The target was a DUF3224 domain-containing protein from Pseudomonadota. Its site was a surface of beta strands and adjoining loops, against which a 69-residue minibinder laid two helices.

Target sequence: MKATASGRFDVKLAPEPLSEAAAASGLGRLSLDKRFHGDLDAVSQGEMLSFRSAEPGSAGYVAMERVQGSLHGRKGGFVLQHSATMTRGEAEQAIMVTPDSGTGELSGISGRLRITITAGEHFYDFDYTLP

Starting binder sequence: SPAEEEIRRLEELLGALEAKIMRALEGYVALRPGDPAHAEERVIVRKELIRLMRMWRRAAKRLAEVKAQ

Co-folded model of the target and the binder:
Amino acid sequence: MKATASGRFDVKLAPEPLSEAAAASGLGRLSLDKRFHGDLDAVSQGEMLSFRSAEPGSAGYVAMERVQGSLHGRKGGFVLQHSATMTRGEAEQAIMVTPDSGTGELSGISGRLRITITAGEHFYDFDYTLP
Amino acid sequence: SPAEEEIRRLEELLGALEAKIMRALEGYVALRPGDPAHAEERVIVRKELIRLMRMWRRAAKRLAEVKAQ
Repeated sequence: MKATASGRFDVKLAPEPLSEAAAASGLGRLSLDKRFHGDLDAVSQGEMLSFRSAEPGSAGYVAMERVQGSLHGRKGGFVLQHSATMTRGEAEQAIMVTPDSGTGELSGISGRLRITITAGEHFYDFDYTLP
Repeated sequence: SPAEEEIRRLEELLGALEAKIMRALEGYVALRPGDPAHAEERVIVRKELIRLMRMWRRAAKRLAEVKAQ
């Protein structure tokens, strides 16, 4: 079964200390919390690692977040993993379900998520597959 | 001490700027460059991202200077 889920989300990012091993790396670490509304009715918690390059307009982050709630009425959870870059203003992003991270009625889920911003609001389109 | 207080303030500012930058970047990467529906917002968000990154860089330089005193 293939489907697309859409809606908006709220996101909170909070700076956190790096591990001792990474203290001098120049990386940033942030906790993340999201509330998804719409076809995905869920919350998530996760972590982001970030870096801002010396070149203006260049930066990147990776993140992982555990999502728990309902997707088109199916109860369960899954993990999303993010990779994003900006290269002198050019942006790329990949967000996908971590393999075999689905639980409950979402066991076997795979998919990719896209984020869109309009007037400061974050929206998502989640293309997913269930067995 | 005044130096310790300035260090604490700069560290808080750097953290706040990091969060703002990454929240904005998360949204910016989703604004497709060829879509005229997003063209104006993409310009605005890109400018804001670059401005925030410059602010972060200035604060980080200042923090290093204060710690070297």

The binder's first helix set Met22, Leu25 and Glu26 against target Tyr61, while its second helix reached the target loops around Gly57, Gly89 and Ala119. All structures and binding effects described here were computed, not measured.

## Trial 1: Arg57Lys

Per the model, binding after Arg57Lys moved neither up nor down, and the starting design remained the current lead. On the second helix, Arg57 had hydrogen-bonded to the backbone of target Arg52 and Ser53, whereas lysine only grazed target Ala54. Either those bonds mattered little or new packing by binder Leu25 and Met53 offset their loss.

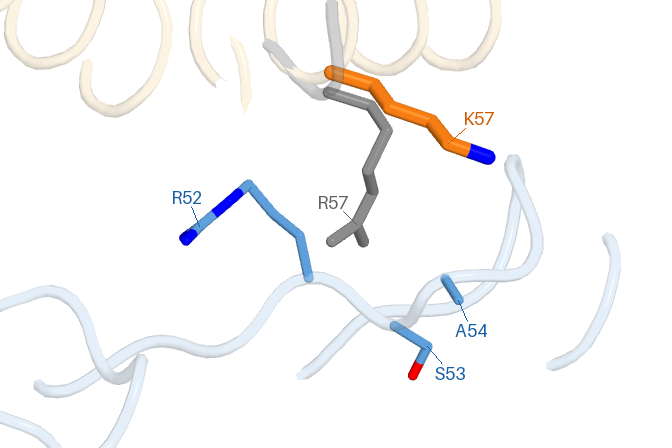
Arg57Lys, with the old side chain in gray, the new one in orange, and target Arg52, Ser53 and Ala54 in blue. Throughout, dashed lines are the polar contacts of just the one model drawn; the text follows the consensus of the predictions, so the two can differ.

## Trial 2: Tyr28Val/Ala30Gly

The short version for Tyr28Val/Ala30Gly: likely better binding, so both first-helix edits were carried forward. Valine kept the contact with target Met86 but lost tyrosine's packing on target Ala91 and its hydrogen bond to the Gly89 backbone. Glycine traded alanine's packing on target Ile115 and Thr116 for a backbone-to-backbone hydrogen bond with Ile115. Removing the methyl may have let the helix approach that strand, though this trial could not separate the two edits.

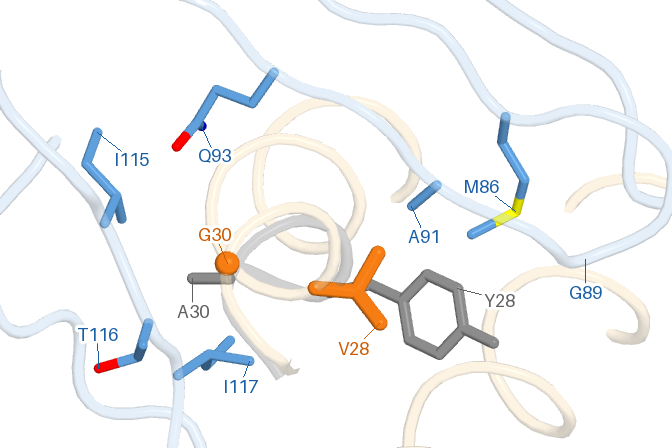
Tyr28Val/Ala30Gly with target Met86, Gly89, Ala91, Ile115 and Thr116.

## Trial 3: Ala19Leu

Entry for Ala19Leu: a large predicted regression from the current lead. Ala19, on the first helix, had rested against target Leu13, and with leucine there the binder could not be placed reliably. The space probably had room for a methyl group but not a long, branched side chain.

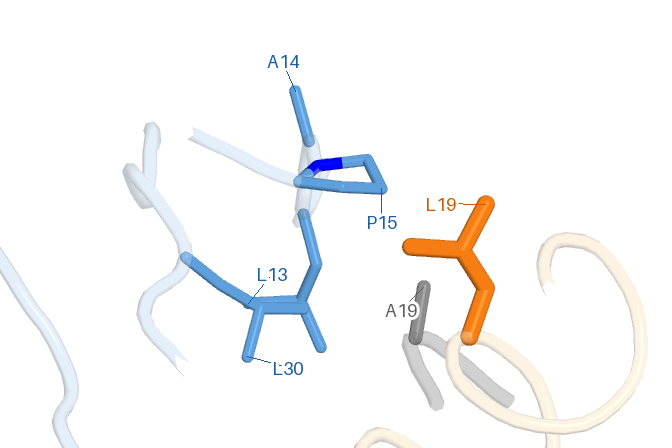
Ala19Leu with target Leu13, Ala14, Pro15 and Leu30.

## Trial 4: Val29Leu

Modelled binding after Val29Leu moved downward relative to the current lead. Near the end of the first helix, leucine kept valine's contacts with target Ala84, Ala91, Glu92 and Gln93 and also reached Tyr61, but binder Arg42 lost a hydrogen bond to the target Gly89 backbone. The extra bulk may have propped the binder away from the strands.

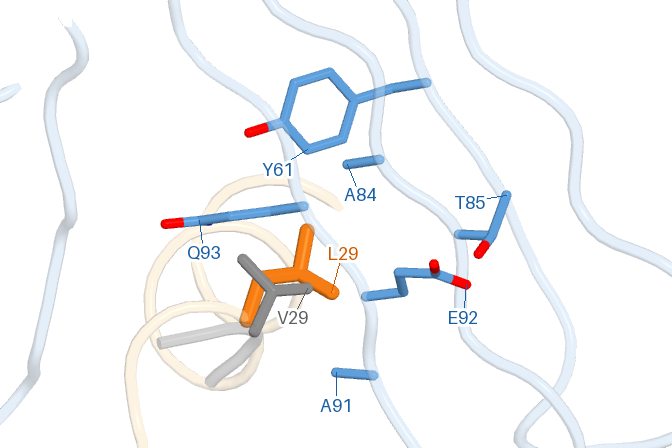
Val29Leu with target Tyr61, Ala84, Ala91, Glu92 and Gln93.

## Trial 5: Ala16Val

The short version for Ala16Val: likely no change. Both residues merely brushed target Pro15, suggesting that this first-helix position lay at the rim of the interface. Binder Arg42 again lost its bond to target Gly89, so that loss alone was unlikely to explain the previous result.

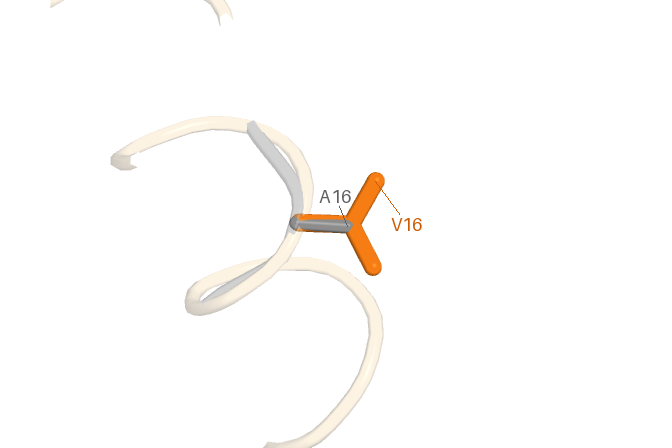
Ala16Val, with no target residue near enough to be drawn.

## Trial 6: Leu25Trp

Leu25Trp was entered as a large predicted regression from the current lead. Leu25 had sat at the center of the interface among target Ala59, Gly60, Tyr61 and Met86. Tryptophan yielded no dependable model of the complex, probably because its rigid double ring overfilled that space.

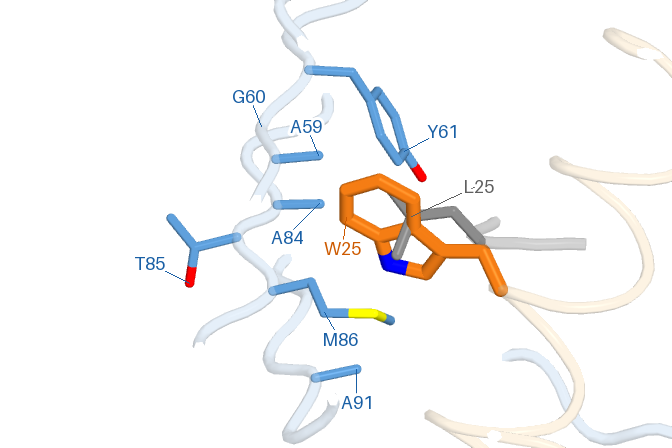
Leu25Trp with target Ala59, Gly60, Tyr61 and Met86.

## Trial 7: Met22Tyr/Arg57Val

Per the model, Met22Tyr/Arg57Val left binding level with the current lead, and neither edit was kept. Tyrosine retained methionine's packing on target Met48, Ser50 and Tyr61, added Arg52, and hydrogen-bonded to Arg52 and the Phe51 backbone. However, binder Glu18 lost its hydrogen bond to target Ser50 and its packing on Arg52. Binder Arg57 had only skimmed target Ala54 in this lead, and valine found no lasting contact. Gains and losses may have cancelled.

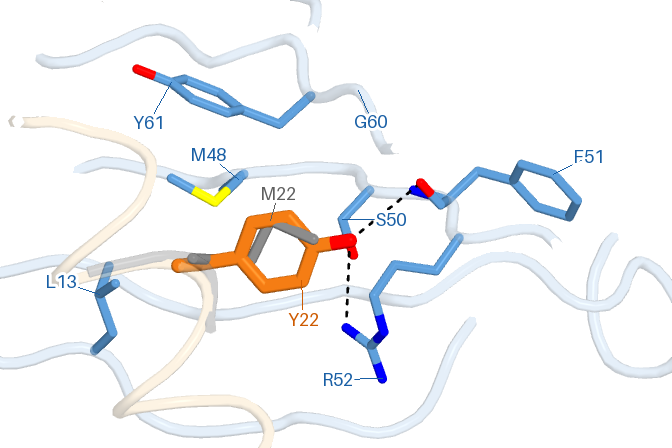
Met22Tyr with target Met48, Ser50, Phe51, Arg52 and Tyr61.

## Trial 8: Met22Phe

The short version for Met22Phe: likely better binding, and the edit joined the current lead. Phenylalanine kept the contacts with target Met48, Ser50 and Tyr61 and extended to Arg52 and Ala59. Broader coverage by the flat ring apparently outweighed contacts lost by binder Glu18, Val28 and Arg46. Unlike the tyrosine variant, this one preserved the hydrogen bond from Glu18 to target Ser50, perhaps because there was no hydroxyl to accommodate.

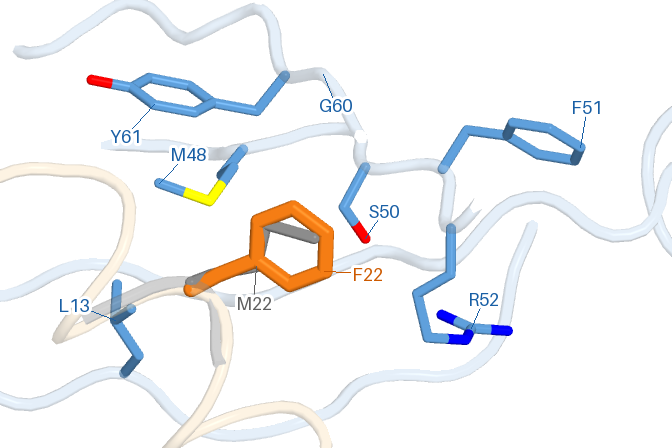
Met22Phe with target Met48, Ser50, Arg52 and Tyr61.

## Trial 9: Val28Tyr

Entry for Val28Tyr: a large predicted improvement on the current lead, and it was carried forward. Valine had by now scarcely reached target Met86, Ala91 and Ile117. The restored tyrosine lay against Met86 and Ala91 and hydrogen-bonded to the target Gly89 backbone, its length and polar tip apparently suiting the span from strand to loop. This suggested that the gain in trial 2 had come from Gly30, although that edit was never tested alone.

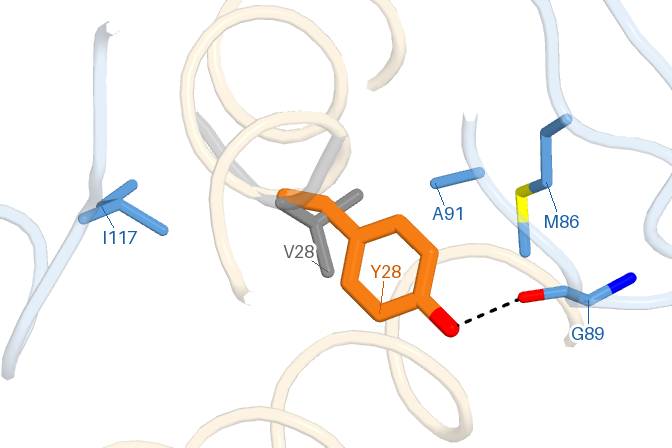
Val28Tyr with target Met86, Gly89, Ala91 and Ile117.

## Trial 10: Phe22Ile

Computed binding after Phe22Ile fell below that of the current lead. Isoleucine still met target Met48, Ser50 and Tyr61 and picked up Leu13, but lost Arg52 and Ala59. A short, beta-branched side chain seemed unable to cover the patch as the ring had, and Phe22 stayed.

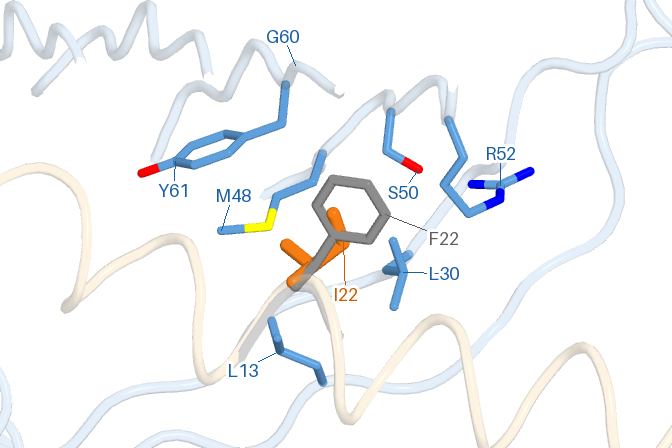
Phe22Ile with target Leu13, Met48, Ser50, Arg52 and Tyr61.

## Trial 11: Val29Ala

The short version for Val29Ala: likely better binding, so it was kept. Alanine touched target Gln93 but gave up valine's contacts with Ala84 and Ala91, while binder Glu18 regained its packing on target Arg52. With leucine worse and alanine better, the trend suggested that a smaller side chain let the helix seat more comfortably.

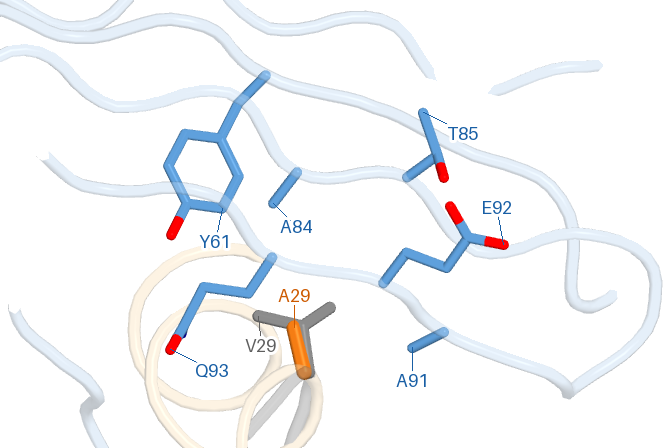
Val29Ala with target Tyr61, Ala84, Ala91 and Gln93.

## Trial 12: Ile50Val

Entry for Ile50Val: no predicted change from the current lead. On the second helix, Ile50 had leaned on target Gly57, and the shorter valine only brushed Pro56 and Gly57. That loop contact appeared to contribute little.

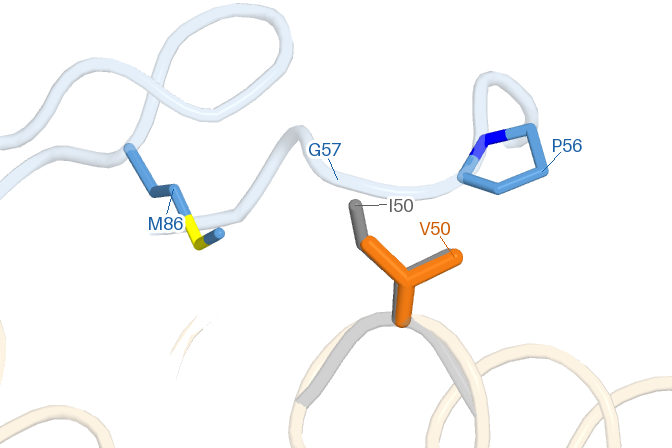
Ile50Val with target Pro56, Gly57 and Met86.

## Trial 13: Arg57His

Per the model, binding after Arg57His neither rose nor fell relative to the current lead. Histidine kept the hydrogen bond to the target Ser53 backbone, lost the one to Arg52 and packed against Ala54. Together with the lysine and valine variants, this pointed to a tolerant position.

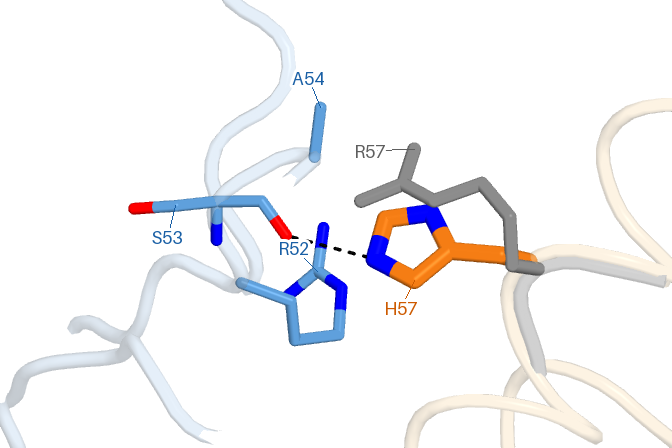
Arg57His with target Arg52, Ser53 and Ala54.

## Trial 14: Glu41Gln

The short version for Glu41Gln: likely no change. From the second helix, both residues touched target Thr118 and hydrogen-bonded to the Ala119 backbone. A neutral amide could make such a bond too, so the charge seemed dispensable.

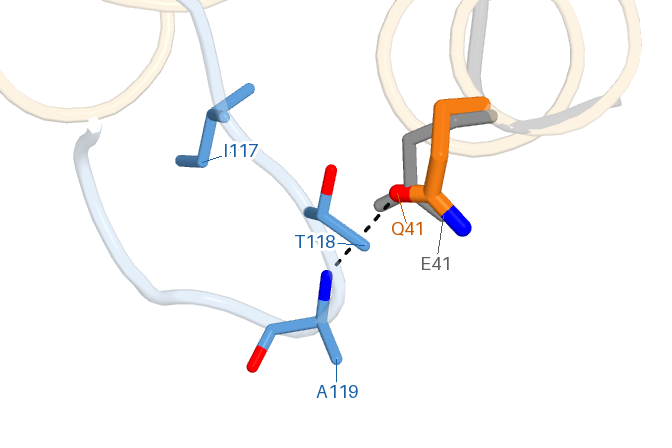
Glu41Gln with target Ile117, Thr118 and Ala119.

## Trial 15: Val45Ala/Arg54Tyr

Val45Ala/Arg54Tyr was entered as a predicted regression from the current lead. On the second helix, alanine nearly lost valine's contact with target Ile117, while tyrosine lay on target Pro56 as arginine had. Contacts elsewhere shifted in both directions. Reduced hydrophobic cover of Ile117 was a plausible cause, but neither edit was isolated.

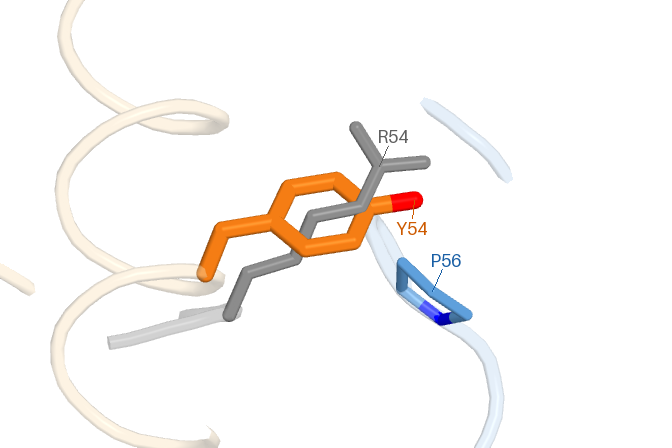
Arg54Tyr with target Pro56.

## Trial 16: His38Glu

Modelled binding after His38Glu stayed level with the current lead. Early in the second helix, histidine had made only glancing contact with target Arg114 and Thr116, whereas glutamate formed a salt bridge with Arg114. Competition from water often leaves surface ion pairs with little net benefit, which may have applied here.

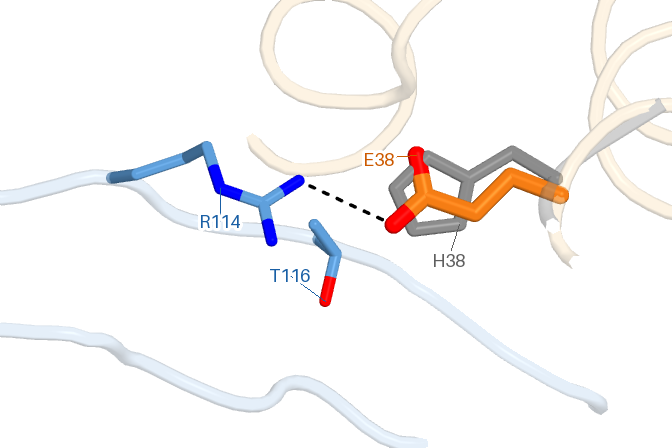
His38Glu with target Arg114 and Thr116.

## Trial 17: Trp56Tyr

The short version for Trp56Tyr: likely no change. Both rings reached from the second helix to lie against target Arg52. Tyrosine added a hydrogen bond to it, while binder Glu18 stopped packing there. Either aromatic seemed an adequate partner for the arginine.

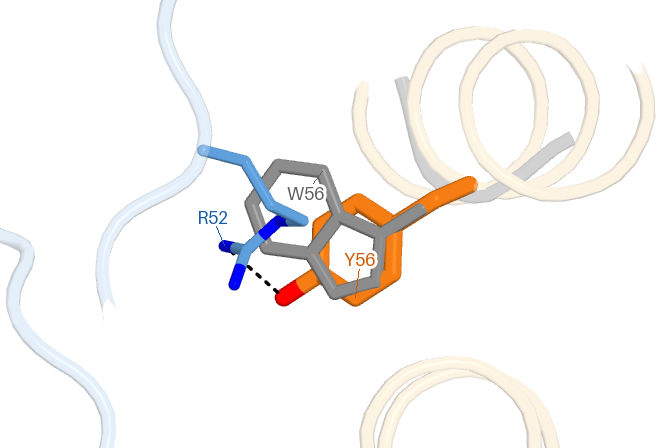
Trp56Tyr with target Arg52.

## Trial 18: Arg23His

Entry for Arg23His: no predicted change from the current lead. On the first helix, histidine lost arginine's hydrogen bond to the target Gly120 backbone, apparently at little cost. It still packed against target His122, and its own backbone still hydrogen-bonded to that residue.

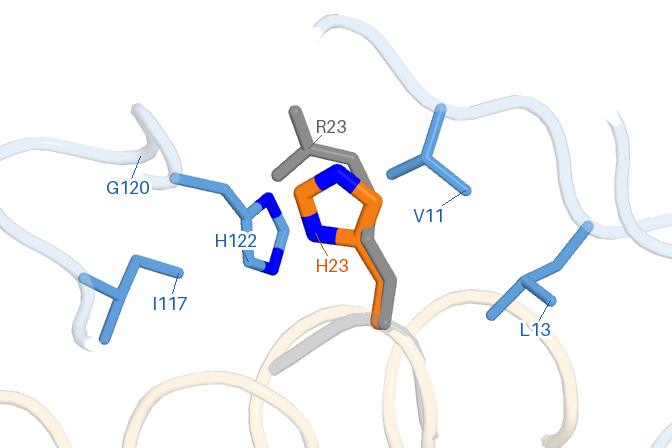
Arg23His with target Val11, Gly120 and His122.

## Trial 19: Gly27Tyr

Per the model, binding after Gly27Tyr moved sharply downward from the current lead. Gly27, on the first helix, had lightly touched target Ile115, Thr116, Ile117 and His122. Tyrosine packed on Ile117 and His122, but binder Arg23 lost its contacts with target Gly120 and His122. The ring probably acted as a wedge where glycine had allowed a close approach.

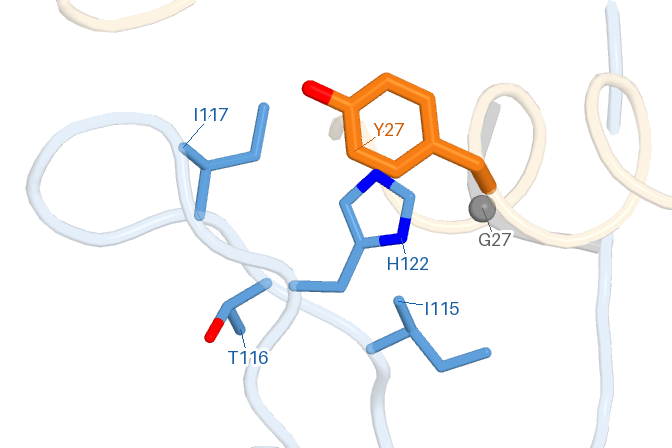
Gly27Tyr with target Ile115, Thr116, Ile117 and His122.

## The final design

The best design was the lead from trial 11, which differed from the start by Met22Phe/Val29Ala/Ala30Gly. It was predicted to bind far better than the start, and its interface was modelled with confidence.

Final binder sequence: SPAEEEIRRLEELLGALEAKIFRALEGYAGLRPGDPAHAEERVIVRKELIRLMRMWRRAAKRLAEVKAQ

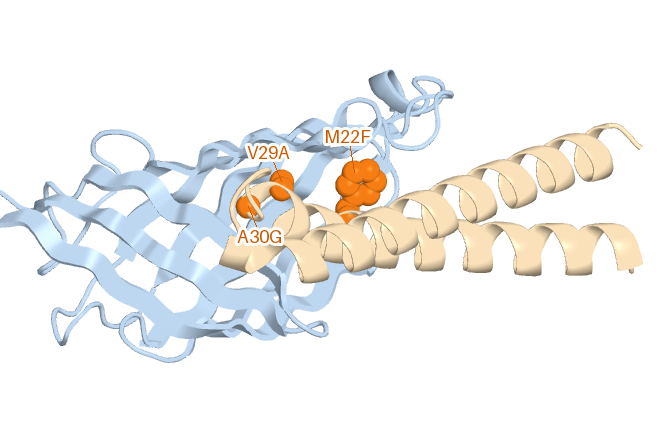
The final complex, with the target in pale blue, the binder in pale orange and side chains that differ from the start as orange spheres.

## What the predictions favored

The predictions favored a first helix that combined well-placed rings with small residues. Binder Phe22 covered target Met48, Ser50, Arg52, Ala59 and Tyr61, binder Leu25 fitted against target Tyr61 and Met86, and binder Tyr28 spanned target Met86, Ala91 and Gly89. Small side chains were preferred at binder Ala19, Gly27 and Ala29, and probably at Gly30, whose backbone bonded to target Ile115. Binder Glu18 and Glu26 formed salt bridges with target Arg52 and Lys34, respectively, though neither was varied.

The second helix was more forgiving. Single edits at binder positions 38, 41, 50, 56 and 57 left predicted binding about the same, even when they added a salt bridge or hydrogen bond, although the pair Val45Ala/Arg54Tyr was disfavored. On the first helix, the predictions argued against replacing the rings at 22 and 28 with short, branched residues, against enlarging position 29, and most strongly against added bulk at 19, 25 and 27.